The target is the TlpA family protein disulfide reductase from Thiofilum.

Target sequence: MIFLKHALYTLLLSLSLLSVALPSHAMTTMAGKPVKMEQLVGKGRWTAIEIWASTCSICRQTIHHLIEIDQRLPTIDVFGISIDDQAGKAEAQRFIQQHKMRFPNFLSNAAEVDAYLVKHADETFLGTPTLLLFSPQGKLVAVQPGPVTATELKDFIKTL

Starting minibinder sequence: MSPLYILENFTKFLEKGPTADEVKRYLKTIIKYVKRNQIKDEEDREEFLDQLDEFEEALEDEDFDDDDREEIEELIDEIREIVRR

Every structure and every effect on binding described here comes from computation, not from experiment.

The first variant carries the replacement T29→S in the binder's second helix, where the threonine rests against target E123 and L126 and hydrogen-bonds to the backbone of target T124. The binder with T29→S is predicted to be a weaker hit than the parent sequence, the best design so far. Serine keeps the hydrogen bond and touches target T124 and L126, but loses E123. Threonine's extra methyl group probably provides useful packing, and T29 stays.

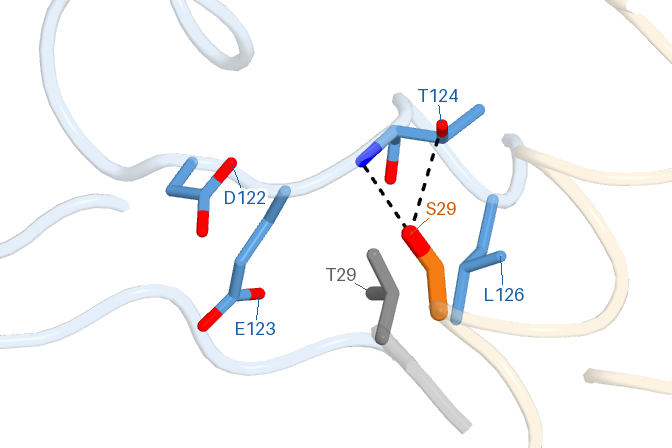
T29→S near target D122, E123, T124 and L126, with the old side chain in gray, the new one in orange and target residues in blue. Here and below, any dashes link polar atoms that lie close in one sampled model; the text goes by what most predictions agree on, which may be fewer bonds.

Next comes S2→F in the first helix, where the serine has no steady contact with the target. S2→F likely favors complex formation, and it enters the parent sequence. The phenylalanine makes no lasting contact in this model either, although binder Y5 gains packing against target G127. The benefit may be indirect, as the contacts at position 2 do not explain it.

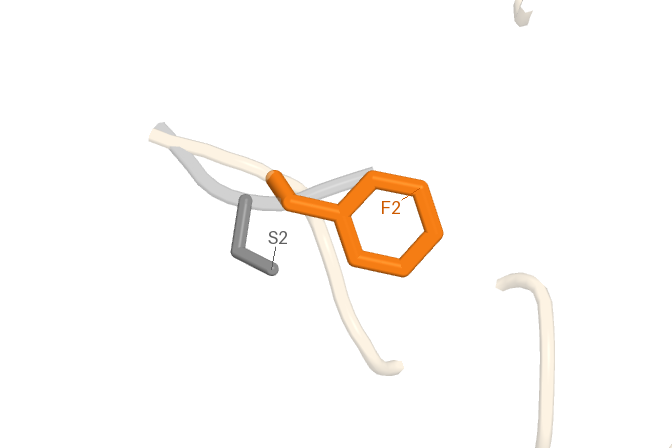
S2→F, with no target residue close enough to draw.

Y5→Q/K28→R alters the first and second helices. Binder Y5 lies against target I58, L126, G127 and T128 and hydrogen-bonds to the target backbone at G127, P129 and G146, while binder K28 has no regular partner. When you put Y5→Q/K28→R into the binder, predicted affinity for the target rises, so both are carried forward. Q5 hydrogen-bonds to the backbone of target T128, and R28 just grazes target D122. The slimmer glutamine may let the first helix settle more comfortably, but neither replacement can be credited alone.

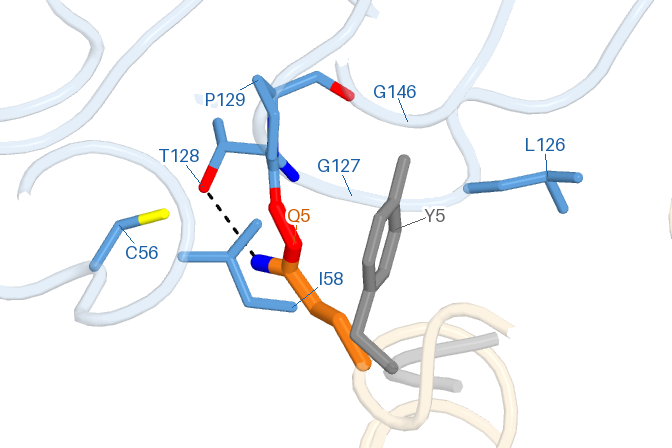
Y5→Q among target C56, I58, L126 to P129 and G146.

M1→S/T11→M changes the binder's first residue and a position in its first helix, neither of which steadily touches the target in the parent sequence. The model says M1→S/T11→M strengthens the interface, and both are kept. S1 only brushes target I58, and M11 has no lasting contact, so the contacts offer little explanation for the gain.

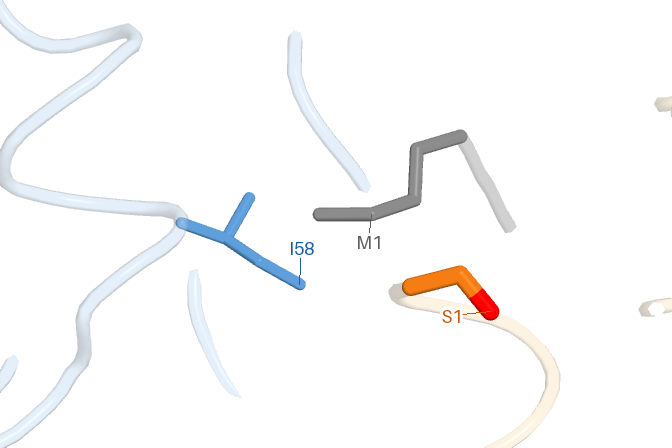
M1→S beside target I58, with the old binder laid onto the new pose.

In the second helix, Y33→L/R36→H replaces a tyrosine that sits on target P145 and an arginine that hydrogen-bonds to the backbone of target V143. What this pair does to predicted binding is weaken it greatly, and the parent sequence stands. L33 touches target L126 and P145, while H36 meets target Q144 and hydrogen-bonds to target E152. The binder shifts, picking up contacts through its Q5, I30 and K32. However, binder F2 loses the packing it has by now acquired against target G127, T128 and P145. The new contacts apparently do not repay what is lost.

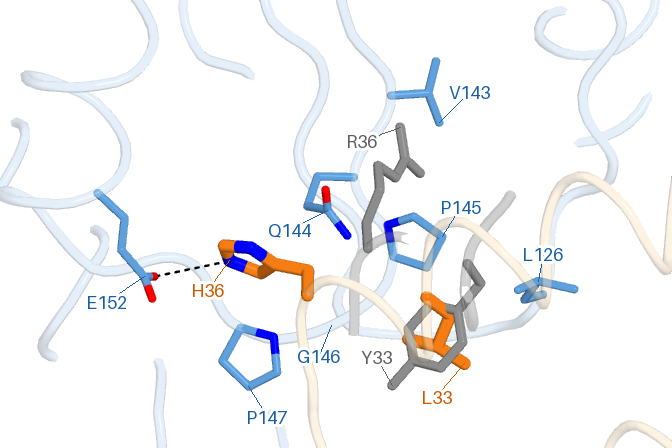
Y33→L/R36→H with target L126, V143 to P147 and E152.

K32→F, also in the second helix, replaces a lysine that forms a salt bridge with target E123. The binder with K32→F is predicted to be a far weaker hit than the parent sequence, and the model cannot place it reliably on the target. An uncharged aromatic ring is probably a poor substitute for a flexible, positive side chain beside this acidic loop. K32 stays.

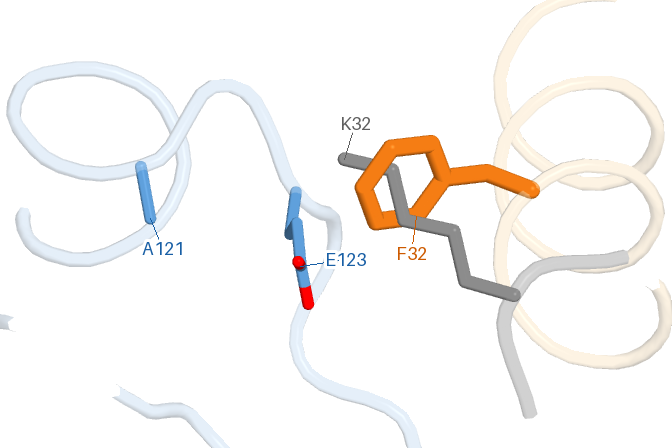
K32→F near target A121 and E123.

V23→I/E74→D makes conservative changes in the second and fourth helices, at positions without steady target contacts. The pair likely leaves complex formation about unaffected, and it is not adopted. Neither new residue engages the target, which may be why a small change in side-chain size matters so little here.

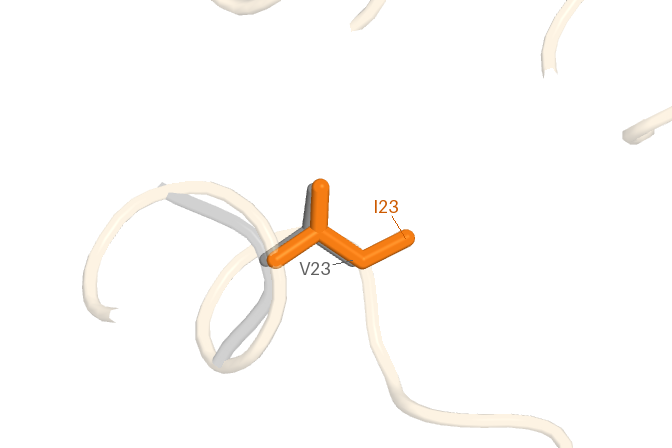
V23→I, with no target residue within drawing distance.

F2→H/R25→L involves both contacting helices. In the parent sequence, binder F2 nestles among target I58, L126, G127, T128, P145 and G146. Binder R25 lies along target V118, D122 and E123, forming a salt bridge with D122. When you put F2→H/R25→L into the binder, predicted affinity falls sharply, and the variant is dropped. No trustworthy bound arrangement emerges. Histidine is more polar than phenylalanine and leucine cannot pair with an aspartate, so either replacement could be responsible.

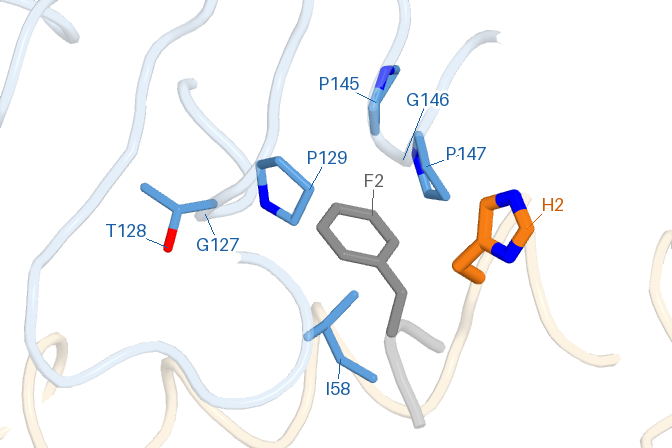
F2→H among target I58, G127 to P129 and P145 to P147.

R28→Y replaces a second-helix arginine that now forms its own salt bridge with target D122. The model says R28→Y greatly weakens the interface, so R28 is retained. The tyrosine finds no steady partner on the target. Because this replacement comes alone, it points directly to the value of the arginine, probably through its positive charge and long reach.

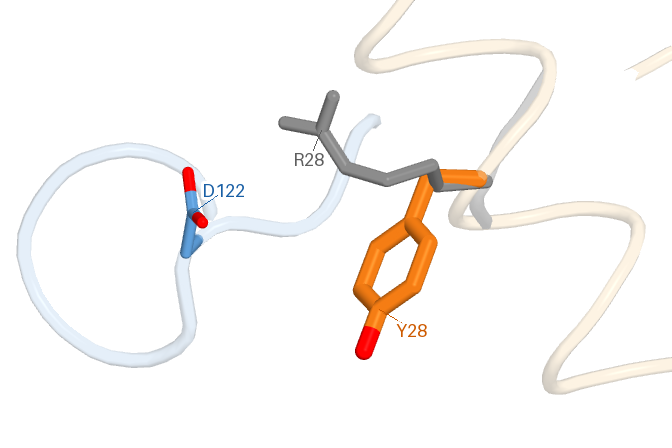
R28→Y beside target D122.

I6→L/R28→D changes the same partner of target D122, together with a first-helix isoleucine that leans on target L126. The predicted effect on binding is to weaken it severely, and neither replacement is kept. L6 still touches target L126, whereas D28 makes no lasting contact. Losing the salt bridge and bringing a negative charge near an acidic loop is the likelier cause, although a cost from the leucine cannot be excluded.

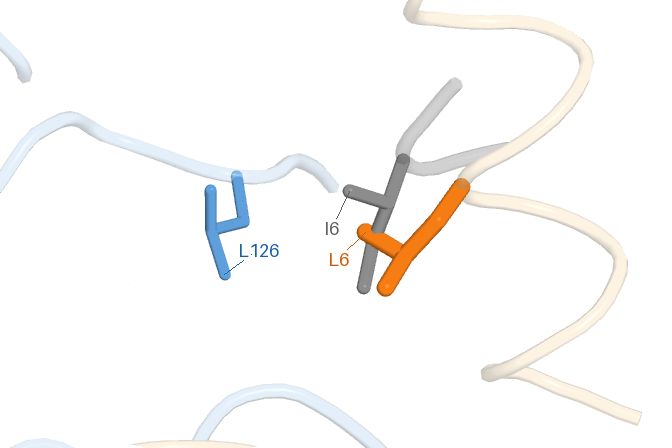
I6→L beside target L126.

R25→W/Y26→F alters neighbors in the second helix. Binder R25 pairs with target D122, while binder Y26 rests on target T124 and L126 and hydrogen-bonds to T124 through its own backbone. This variant is predicted to be a much weaker hit than the parent sequence and is set aside, with no dependable placement on the target. Phenylalanine could in principle preserve both the ring packing and the backbone bond, so suspicion falls more on exchanging arginine for bulky, neutral tryptophan. The variant does not separate the two.

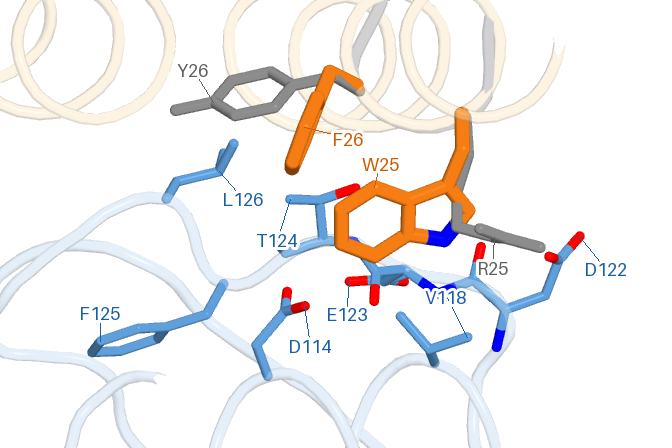
R25→W/Y26→F near target D114, V118 and D122 to L126, with the variant laid onto the earlier design's pose.

With Q5→I/K32→P, the binder exchanges a glutamine that touches target G127 and hydrogen-bonds to the backbone of target T128, plus the lysine paired with target E123. Q5→I/K32→P likely disfavors complex formation strongly, and the parent sequence is unchanged. The model settles on no credible complex. Neither new side chain can make its predecessor's polar interaction, and proline, which lacks a backbone amide hydrogen, may also distort the second helix.

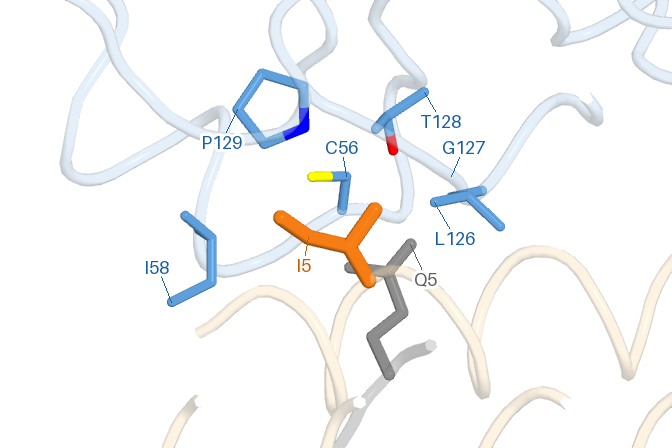
Q5→I near target C56, I58 and L126 to P129.

D44→E lengthens an acidic side chain in the third helix that has no steady target contact. When you put D44→E into the binder, predicted affinity roughly holds. The glutamate also stays out of the interface and carries the same charge, so the target presumably sees little difference. The parent sequence keeps D44.

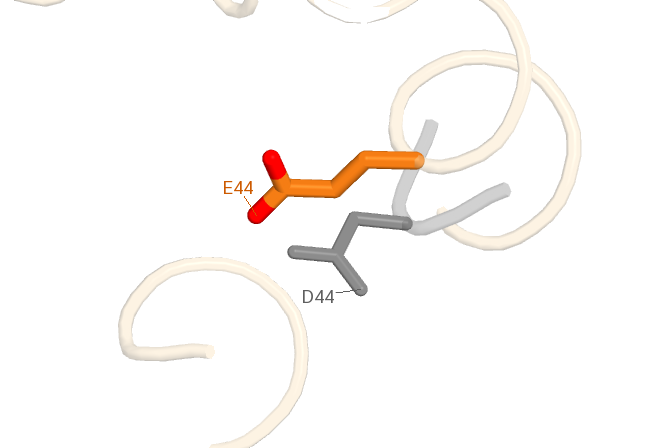
D44→E, with no target residue near enough to show.

D77→N removes a negative charge from the fourth helix, again at a position that does not engage the target. The model says D77→N leaves the interface essentially intact. The asparagine gains no contact, suggesting that this charge has little bearing on the interaction, and the replacement is not carried forward.

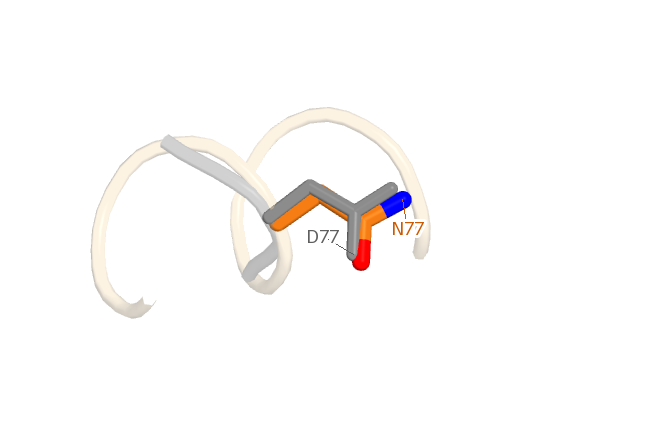
D77→N, with no target residue in drawing range.

F2→S/R28→K restores two starting residues, replacing the ring that lies among target I58, L126 to T128, P145 and G146, and the arginine paired with target D122. What this does to modelled binding is weaken it by a wide margin, so F2 and R28 remain. Neither S2 nor K28 holds a steady contact, and binder Q5 loses its hydrogen bond to target T128 while gaining contact with target I58. The ring may help position the first helix, and lysine's positive charge may not be enough to stand in for arginine, but their shares of the loss are unknown.

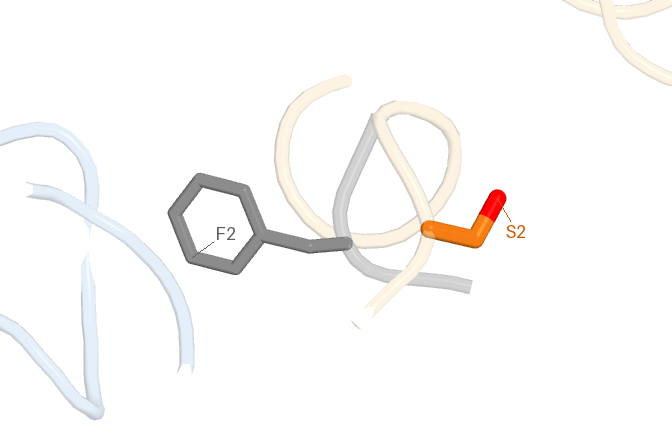
F2→S, with the old binder laid onto the new pose and no target residue close enough to draw.

T29→I returns to the binder threonine that fits against target E123, T124 and L126 and hydrogen-bonds to the T124 backbone. The binder with T29→I is predicted to be a far weaker hit than the parent sequence, and it is discarded. Its position on the target is left uncertain. Isoleucine is branched like threonine, but is larger and has no hydroxyl. Together with the serine result, this suggests that the site needs both a hydroxyl and a small amount of nonpolar bulk.

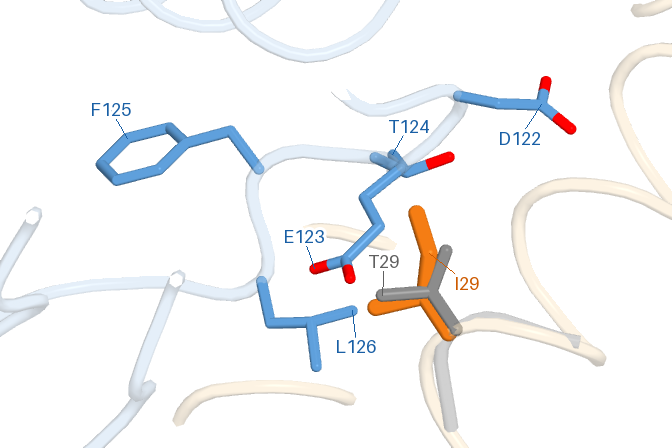
T29→I near target D122 to L126, with the variant laid onto the earlier design's pose.

F2→W/Y33→W enlarges two binder rings that both touch target P145, with F2 also reaching target I58, L126 to T128 and G146. The pair likely disfavors complex formation heavily and is not adopted. W2 contacts target I58 and P145 to P147 and hydrogen-bonds to the T128 backbone, but no longer touches L126 or G127. W33 stays on target P145 and adds a hydrogen bond to its backbone, while binder Q5 loses its bond to target T128. The larger rings may disturb the fit by more than their new bonds return.

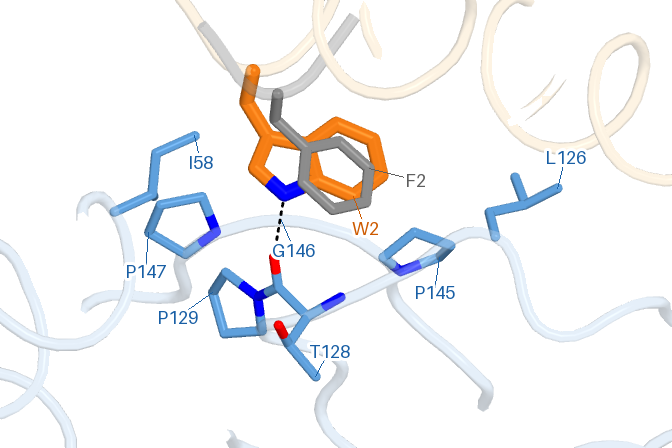
F2→W among target I58, L126, T128, P129 and P145 to P147.

N9→A/R25→L replaces a first-helix asparagine that hydrogen-bonds to the backbone of target L126, and the arginine that spans target V118, D122 and E123. When you put N9→A/R25→L into the binder, predicted affinity drops steeply, and the parent sequence stands. The model finds no convincing way to seat this variant. Loss of the hydrogen bond, the salt bridge to target D122, or both could account for it. Every variant lacking R25 fares badly, though each also carries a second replacement.

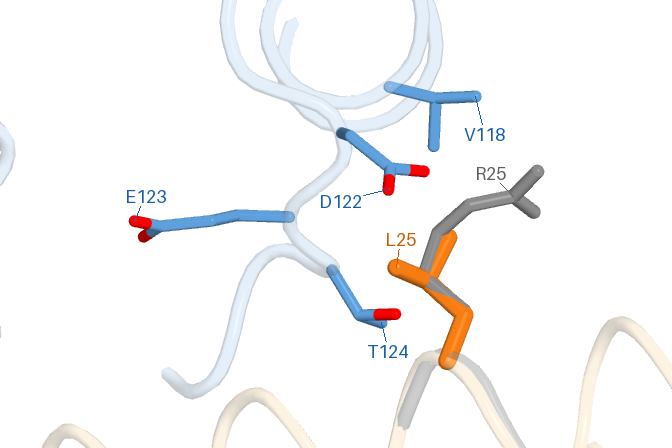
R25→L near target V118 and D122 to T124, with the variant laid onto the earlier design's pose.

The best design overall is therefore M1→S/S2→F/Y5→Q/T11→M/K28→R. It is predicted to bind far better than the starting minibinder, and its interface is modelled with confidence.

Final sequence: SFPLQILENFMKFLEKGPTADEVKRYLRTIIKYVKRNQIKDEEDREEFLDQLDEFEEALEDEDFDDDDREEIEELIDEIREIVRR

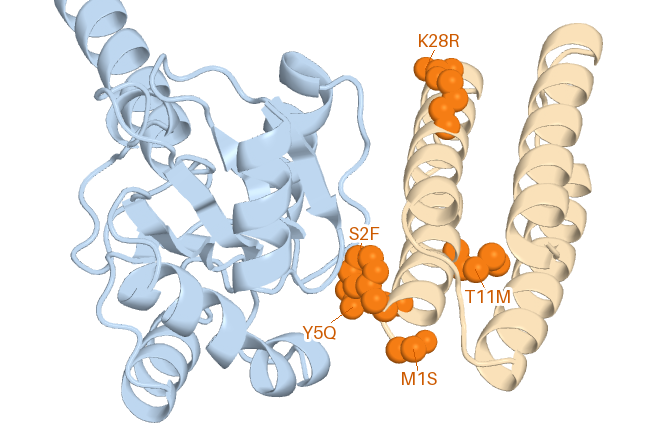
The whole final complex, with the target in pale blue, the binder in pale orange and side chains that differ from the start as orange spheres.

The predictions favor a binder whose first two helices hold the target loop from D122 to T128 and the strand from V143 to P145. Facing the acidic end of that loop, they favor long, positive side chains: binder R25 and R28 for target D122, and binder K32 for target E123. Binder position 29 does best with threonine, which combines close packing with a hydrogen bond to the target backbone. Single replacements support the choices at 28, 29 and 32, whereas the case for R25 rests on pairs.

In the binder's first helix, the predictions favor phenylalanine at position 2, seated among target I58, L126 to T128, P145 and G146. The amides of binder Q5 and N9 bond to the backbone of the target loop, and binder I6 and Y26 supply nonpolar surface for target L126. Along the strand, binder Y33 rests on target P145, and binder R36 and N37 hydrogen-bond to the target's V143 backbone and Q144, respectively. Apart from F2, none of these residues is tested alone.

The predictions argue against removing or reversing the positive charges, shrinking or enlarging binder T29, or introducing proline into the second helix. They also disfavor every tested pair that exchanges binder F2 or Y33, even when new contacts appear. Conservative replacements at binder positions 23, 44, 74 and 77, outside the interface, bring no clear predicted gain.